Sequence changes in a minibinder against a ketosteroid isomerase-like protein

The binder covers a surface formed by the first strand of a ketosteroid isomerase-like protein from Paraburkholderia, the glycine-rich loop and helix that follow it, and a neighbouring loop. All structures and binding effects described here are computed predictions, not experimental observations.

Target: MSYAIIGFGKIGQALARAFARSGIEVSVATTRDPESFASAAAAIGPTIDFRDAIVPSLAPVADLFRSRPTRSDTIRCNRNGEISMSTQENVQIVKDFFAAMSRGDKQGLLAICAEDIEWVIPGEWALAGTHRRHEGLADLLQKASEMVETSYPQPPEFVAQGDRVLVVGFATGRVKATNRTFEDDWVFAITVRNGKVTNIREYIDTLALARASEL

Starting binder, 65 residues: GFDPDDDDRATIIVPTDTDIYILDIVAAGDDLEVVKLTRNGEPLGARLLFKSADAVVRFPISLAQ

Predicted structure:
Amino acid sequence: MSYAIIGFGKIGQALARAFARSGIEVSVATTRDPESFASAAAAIGPTIDFRDAIVPSLAPVADLFRSRPTRSDTIRCNRNGEISMSTQENVQIVKDFFAAMSRGDKQGLLAICAEDIEWVIPGEWALAGTHRRHEGLADLLQKASEMVETSYPQPPEFVAQGDRVLVVGFATGRVKATNRTFEDDWVFAITVRNGKVTNIREYIDTLALARASEL
Amino acid sequence: GFDPDDDDRATIIVPTDTDIYILDIVAAGDDLEVVKLTRNGEPLGARLLFKSADAVVRFPISLAQ
């Protein structure tokens, strides 16, 4: 199968030029008249195979490109280090994580998390422990929603280095069983790899939470 | 309407032996933003900012290797 670009506007043409600079054959799916892009195509060179695009609302995009890929026969050769995302990209992923959590968007939050995610909550209380995988996180989120209502009244601060993002924040909440409120200054140490959250370790005021939970 | 040939967007399809990755890319000022990354139709949740088309191309190549 070959690489493919859908769309041959400004961005599509820039991408096609980049593939050509790398010596990579690419198929371009476009609805444009061949005459309207002939000059741009000629300037890019022979590595481009043009095809008619199917309107995305009528067919799955993947069905357009069932050709064999033009890549190495082995993926394991690419071990010169991890795929490096900038600390800014990692911070944005963590911001999206907290935005999903503040909206109660459990499905969106899980989509940001790696399949082998570990979420570590300290202490000796009902939510404490290591919660693993999407199933473990779904259970945690369900239990948390049954036990507490939590608000994030101000945006947290982000400190990032390498694959780690420290999130320094403040939460207010209420324990449903006792109707008692709590305040919690917290830090989340979050690991981001390959565009996914892989580890969360909370540093929270477990005493404040335990005291609010006492009947 | 939606127009795949819009100057402000493109999609890259990266097929491997086992998976198909799809990147939806939009203009973000002078940069390129991947607003959606999927593997076999499953969202990976990443939003990525790239300074150039060459940087975007290097990212899919890494996935395929």

The binder's first strand pairs with the target's at Ala4 and Ile6, and its helix lies against target Leu15, Ala18 and Phe19. Each mutant is compared with the template, the best design up to that point.

Mutant 1. The combination of D5I, T16W and Q65K is predicted to be damaging. Binder Asp5 hydrogen-bonds to target Phe8, Thr30 and Thr31, whereas isoleucine holds no stable contact. Trp16 gains packing on target Val61 and Ala62, position 65 stays free, and the pose shifts. Losing the aspartate's network is the likeliest cause, though it is not isolated.

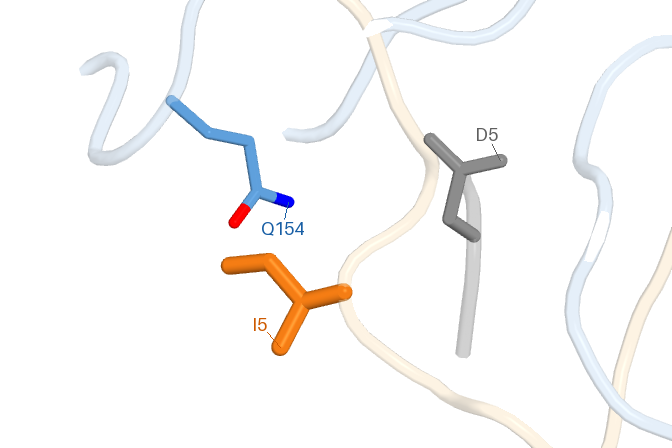
D5I near target Gln154, with the old side chain gray, the new one orange and target residues blue. Only one of the repeated predictions is pictured each time, with dashes for its possible hydrogen bonds; the text follows the consensus of the predictions, so the two can differ.

Mutant 2. G45S with S62A is predicted to be tolerated. Neither loop position engages the target in the template. The pose moves, but binder Ala62 only grazes target Arg164 and Ser45 remains unengaged.

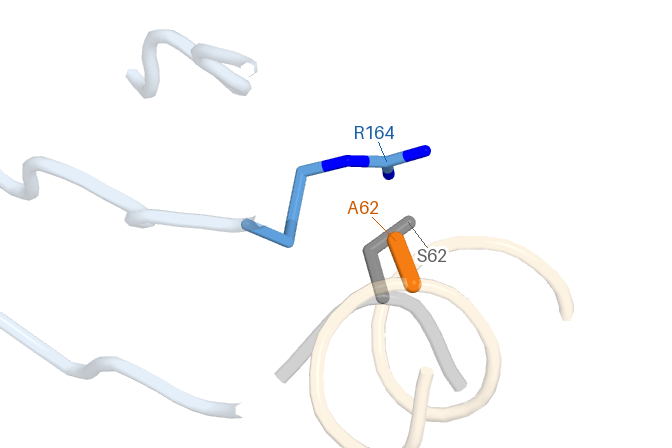
S62A with target Arg164.

Mutant 3. P15K and F59W together are predicted to be advantageous, and this mutant becomes the template. Binder Pro15 rests on target Met1, Ser2 and Tyr3. In a shifted pose, Lys15 forms a backbone hydrogen bond with target Ser2, packs on Phe65 and hydrogen-bonds to Gln161. Proline lacks a backbone NH, so replacing it plausibly extends the strand pairing. Neither residue at 59 holds a contact.

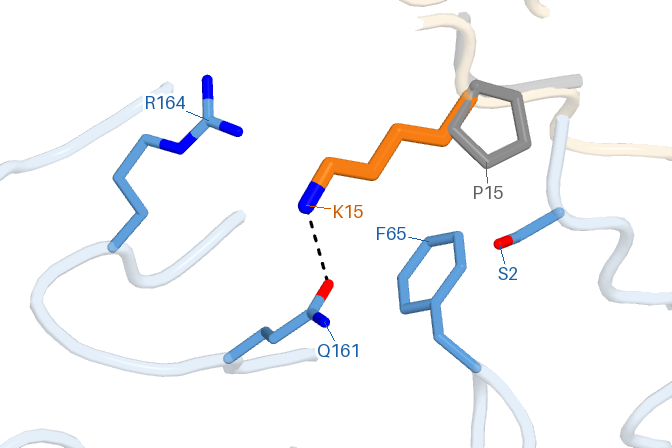
P15K with target Ser2, Phe65, Gln161 and Arg164.

Mutant 4. D3H is also predicted to be advantageous and is carried forward. Neither side chain contacts the target steadily, so the effect appears indirect. Nearby, binder Pro4 gains packing on target Ile6, Asp5 a salt bridge with target Arg32, and Asp7 a backbone bond with target Lys10. Removing a charge from this very acidic loop may help it settle.

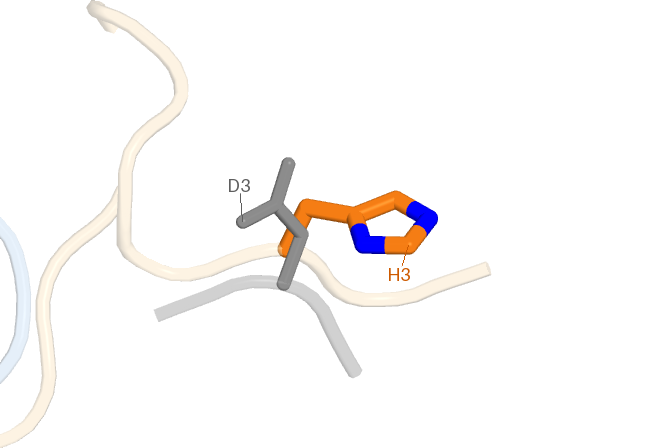
D3H, with no target residue close enough to be drawn.

Mutant 5. The prediction for T11W is that it is tolerated. Binder Trp11 keeps the threonine's backbone bond and packing with target Ile6, and also reaches target Val168, Asp185, Trp186 and Val187. The pose shifts, however, and binder Asp5 loses its bond to target Phe8. Such losses may offset the added packing.

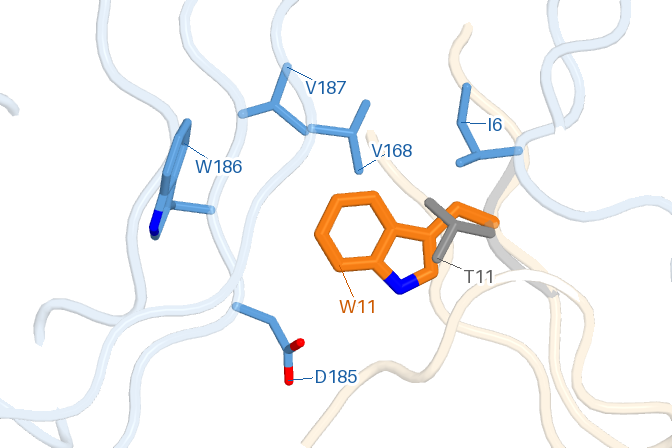
T11W with target Ile6, Val168, Asp185, Trp186 and Val187.

Mutant 6. P4W, E42R and P60A are jointly predicted to be neutral. Where binder Pro4 touches only target Ile6, tryptophan also covers target Gly7, Ala29, Thr30, Thr31 and Ala53. Positions 42 and 60 remain free. The pose shifts and binder Asp7 loses its backbone bond to target Lys10, so wider coverage again comes with a loss elsewhere.

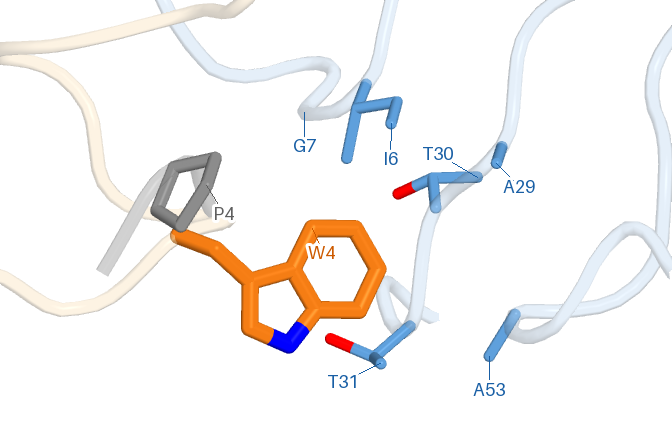
P4W with target Ile6, Gly7, Ala29, Thr30, Thr31 and Ala53.

Mutant 7. K15I is predicted to be tolerated. Binder Ile15 retains the backbone bond with target Ser2 and packs on target Leu166 instead of Phe65. A positive charge is apparently dispensable here, consistent with strand pairing being the useful feature.

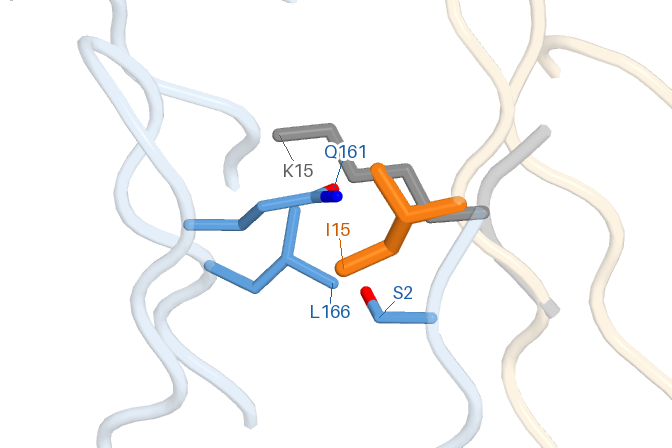
K15I with target Ser2, Gln161 and Leu166.

Mutant 8. A damaging effect is predicted for A10I. Binder Ala10 packs on target Ile11, and isoleucine adds target Ile5, Gly7, Gly12 and Leu15. The pose shifts, binder Asp7 loses its backbone bonds to target Lys10 and Ile11, and binder Ile12 leaves target Phe19. The larger side chain probably wedges apart a closely fitted junction.

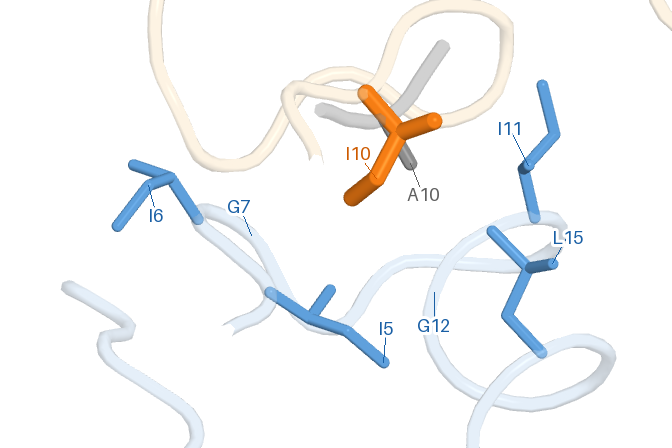
A10I with target Ile5, Ile6, Gly7, Ile11, Gly12 and Leu15.

Mutant 9. R9I is predicted to leave binding essentially unchanged. Binder Arg9 only brushes target Ile11 and Gly12, and isoleucine only brushes Ile11. Although the pose moves, this side chain seems to contribute little.

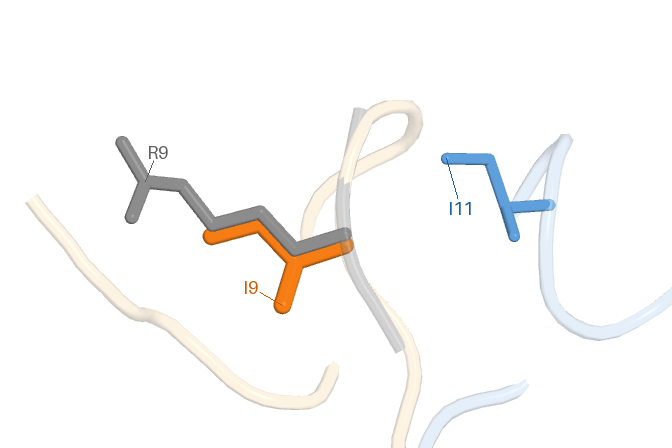
R9I with target Ile11.

Mutant 10. The pair R47G and R58N is predicted to be tolerated. Neither binder arginine has a stable target contact to lose. Gly47 makes none either, and Asn58, on the binder's helix, just skims target Ser22.

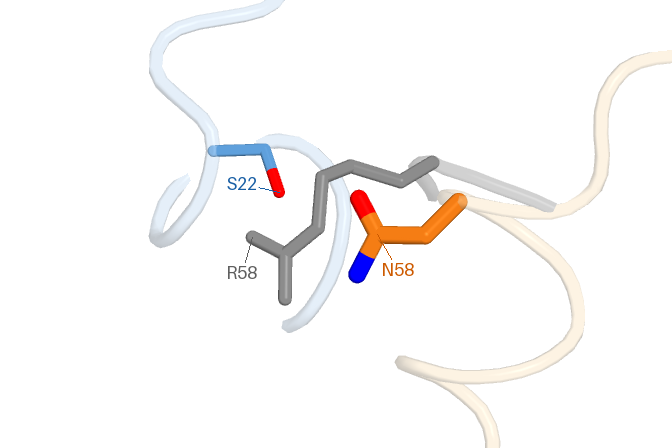
R58N with target Ser22.

Mutant 11. Combining D7P with R9Q is predicted to be damaging. Binder Pro7 keeps the backbone bonds with target Lys10 and Ile11, but lacks the aspartate's side-chain contacts with Lys10 and its salt bridge with target Arg32. The pose shifts, and binder Asp5 loses its own bridge to Arg32 and its bond to target Phe8. Position 9 remains marginal.

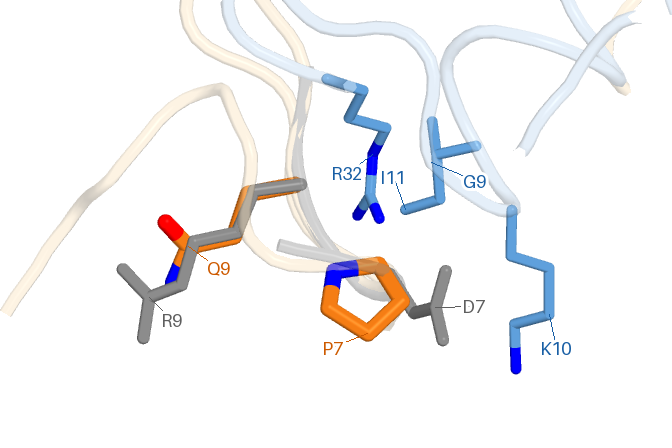
D7P and R9Q with target Gly9, Lys10, Ile11 and Arg32.

Mutant 12. R9Q alone is predicted to be tolerated. Despite a shifted pose, binder Gln9 grazes target Ile11 and Gly12 just as arginine does. This points to D7P as the damaging change in mutant 11, probably because a carboxylate suits that basic patch.

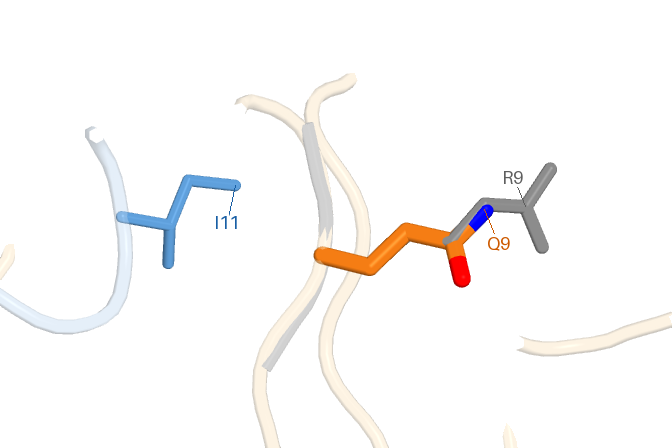
R9Q with target Ile11.

Mutant 13. The set D19N, E42R and W59F is predicted to be advantageous and becomes the template, restoring the original Phe59. Binder positions 19 and 59 have no stable contact before or after, and Arg42 comes only lightly against target Tyr203, Ile204 and Thr206. These contacts do not explain the gain. E42R also appears in the neutral mutant 6, and no single change can be credited.

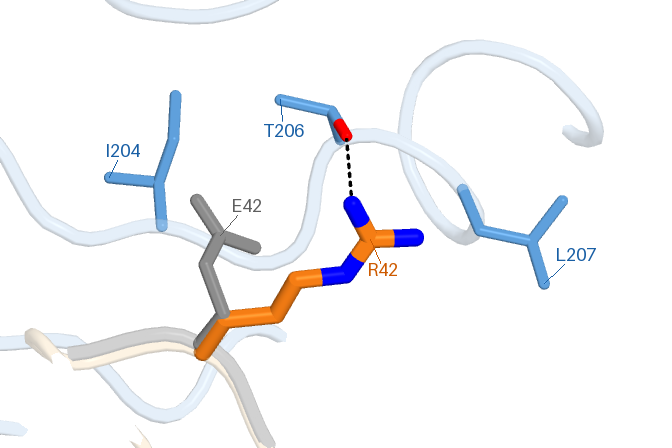
E42R with target Ile204, Thr206 and Leu207.

Mutant 14. A10L is predicted to be damaging. Leucine adds target Gly12 and Leu15 to the alanine's contact with Ile11, while binder Asp5 loses packing on target Gly7 and binder Asp7 its backbone bond to target Lys10. Since isoleucine also fares worse than alanine, the site probably has little spare room.

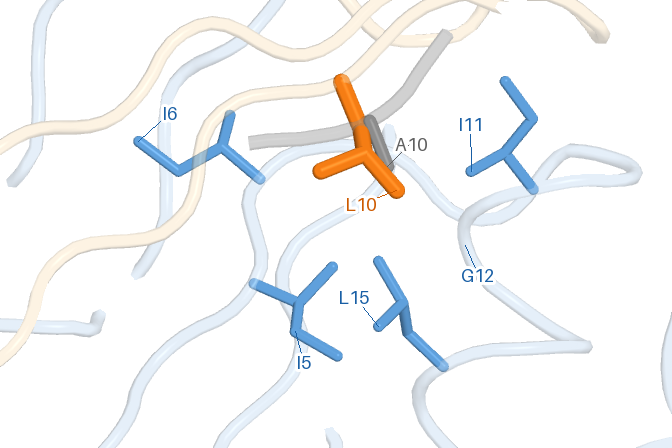
A10L with target Ile5, Ile6, Ile11, Gly12 and Leu15.

Mutant 15. I20E is predicted to be severely damaging. Binder Ile20, on the second strand, only grazes target Leu166, and glutamate holds no contact, so direct interactions cannot account for so large an effect. The pose shifts, loosening contacts with target Met1, Lys10 and Tyr203. A charge here may disturb nonpolar packing that supports the binder's sheet.

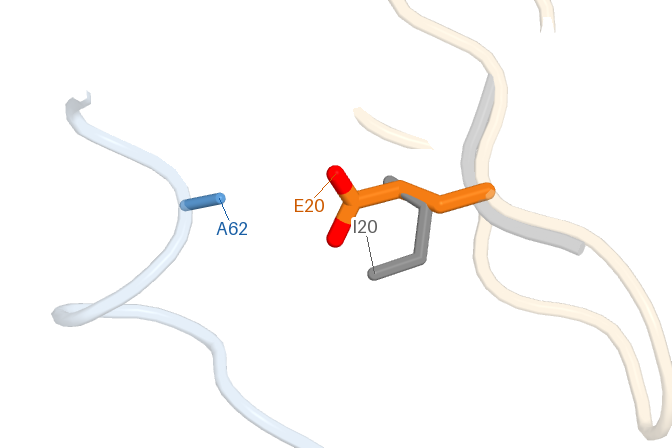
I20E with target Ala62.

Mutant 16. G1F together with D5E is predicted to be damaging. Binder Gly1 grazes target Gln154, whereas Phe1 packs on target Val61. Glu5 preserves most of the aspartate's network, including the salt bridge with target Arg32, but loses the backbone bond to that residue. The pose shifts and binder Pro4 leaves target Ile6. Either the longer acid or the new ring could be displacing the loop.

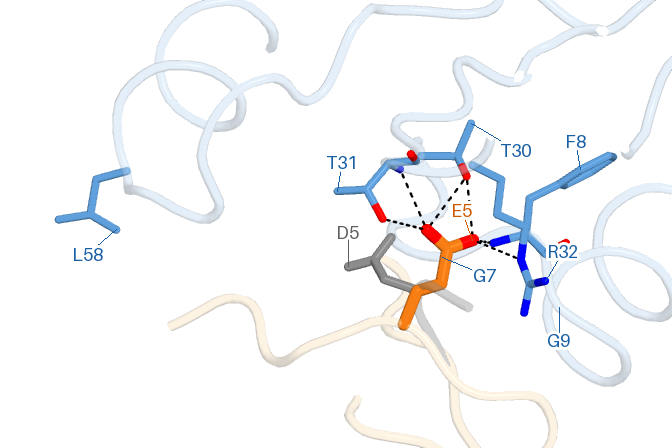
D5E with target Gly7, Phe8, Gly9, Thr30, Thr31 and Arg32.

Mutant 17. For P4E, D7E and I13V together, the predicted effect is severely damaging. Binder Glu4 adds packing and a backbone bond with target Gly7. Glu7 keeps the salt bridge with target Arg32 but no longer packs on Lys10, and the shorter Val13 keeps target Phe65 but loses Ile6. The pose shifts. A more flexible loop and thinner strand packing may both contribute, but their shares cannot be separated.

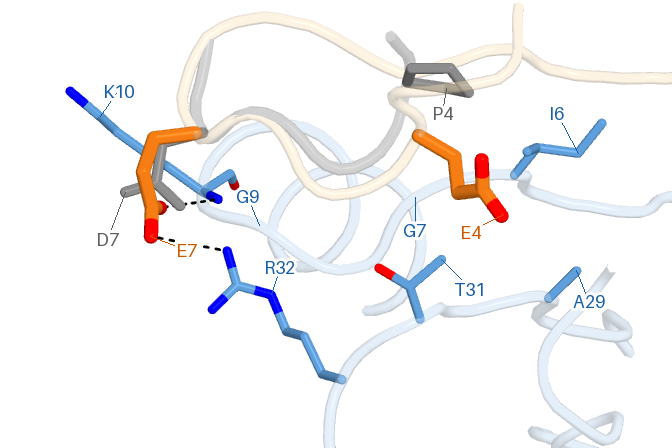
D7E and P4E with target Ile6, Gly7, Lys10, Thr31 and Arg32.

Mutant 18. P4Y, K15E and R42E are predicted to be damaging in combination. Binder Tyr4 extends from target Ile6 to Thr31 and Glu157. Glu15 keeps the backbone bond with target Ser2 and trades packing on Phe65 for a salt bridge with target Arg164, while binder Ile13 also loses Phe65. Glu42 only grazes target Thr206. Lost packing or added negative charge may outweigh the new contacts.

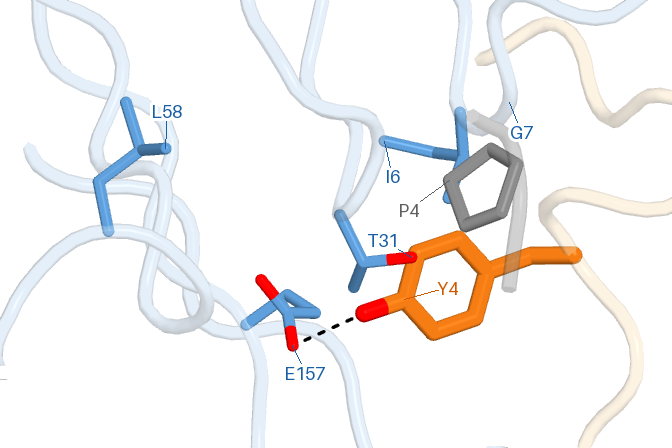
P4Y with target Ile6, Gly7, Thr31, Leu58 and Glu157.

The best design overall is mutant 13, which differs from the start by D3H, P15K, D19N and E42R. It is predicted to bind far better than the starting binder, and its interface is modelled with confidence.

Final binder: GFHPDDDDRATIIVKTDTNIYILDIVAAGDDLEVVKLTRNGRPLGARLLFKSADAVVRFPISLAQ

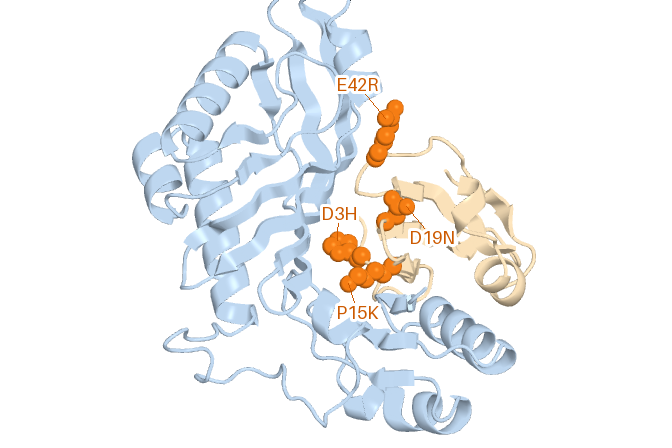
The final complex, with the target pale blue, the binder pale orange and side chains that differ from the start as orange spheres.

The predictions favor a binder whose strand pairs with target Ser2, Ala4 and Ile6 through positions 15, 13 and 11. Position 15 apparently needs a free backbone NH, with lysine and isoleucine serving equally. Aspartates at binder positions 5 and 7 are favored for target Arg32 and the loop backbone around it and Phe8 to Lys10. Alanine suits position 10, and isoleucine position 20. Binder Ile12, Leu32, Ala53, Val56 and Val57 supply nonpolar cover for the target helix, and binder Asp54 and Lys36 form salt bridges with target Arg21 and Asp185, although none of these is varied here.

The predictions disfavor bulk at position 10 and an acidic residue at 20, and every mutant that replaces Asp5 or Asp7 fares worse, though always with other changes present. Large aromatic residues at 4 or 11 add contacts without a predicted gain. On this surface, the models favor preserving the strand pairing and the acidic loop's fit over simply covering more of the target.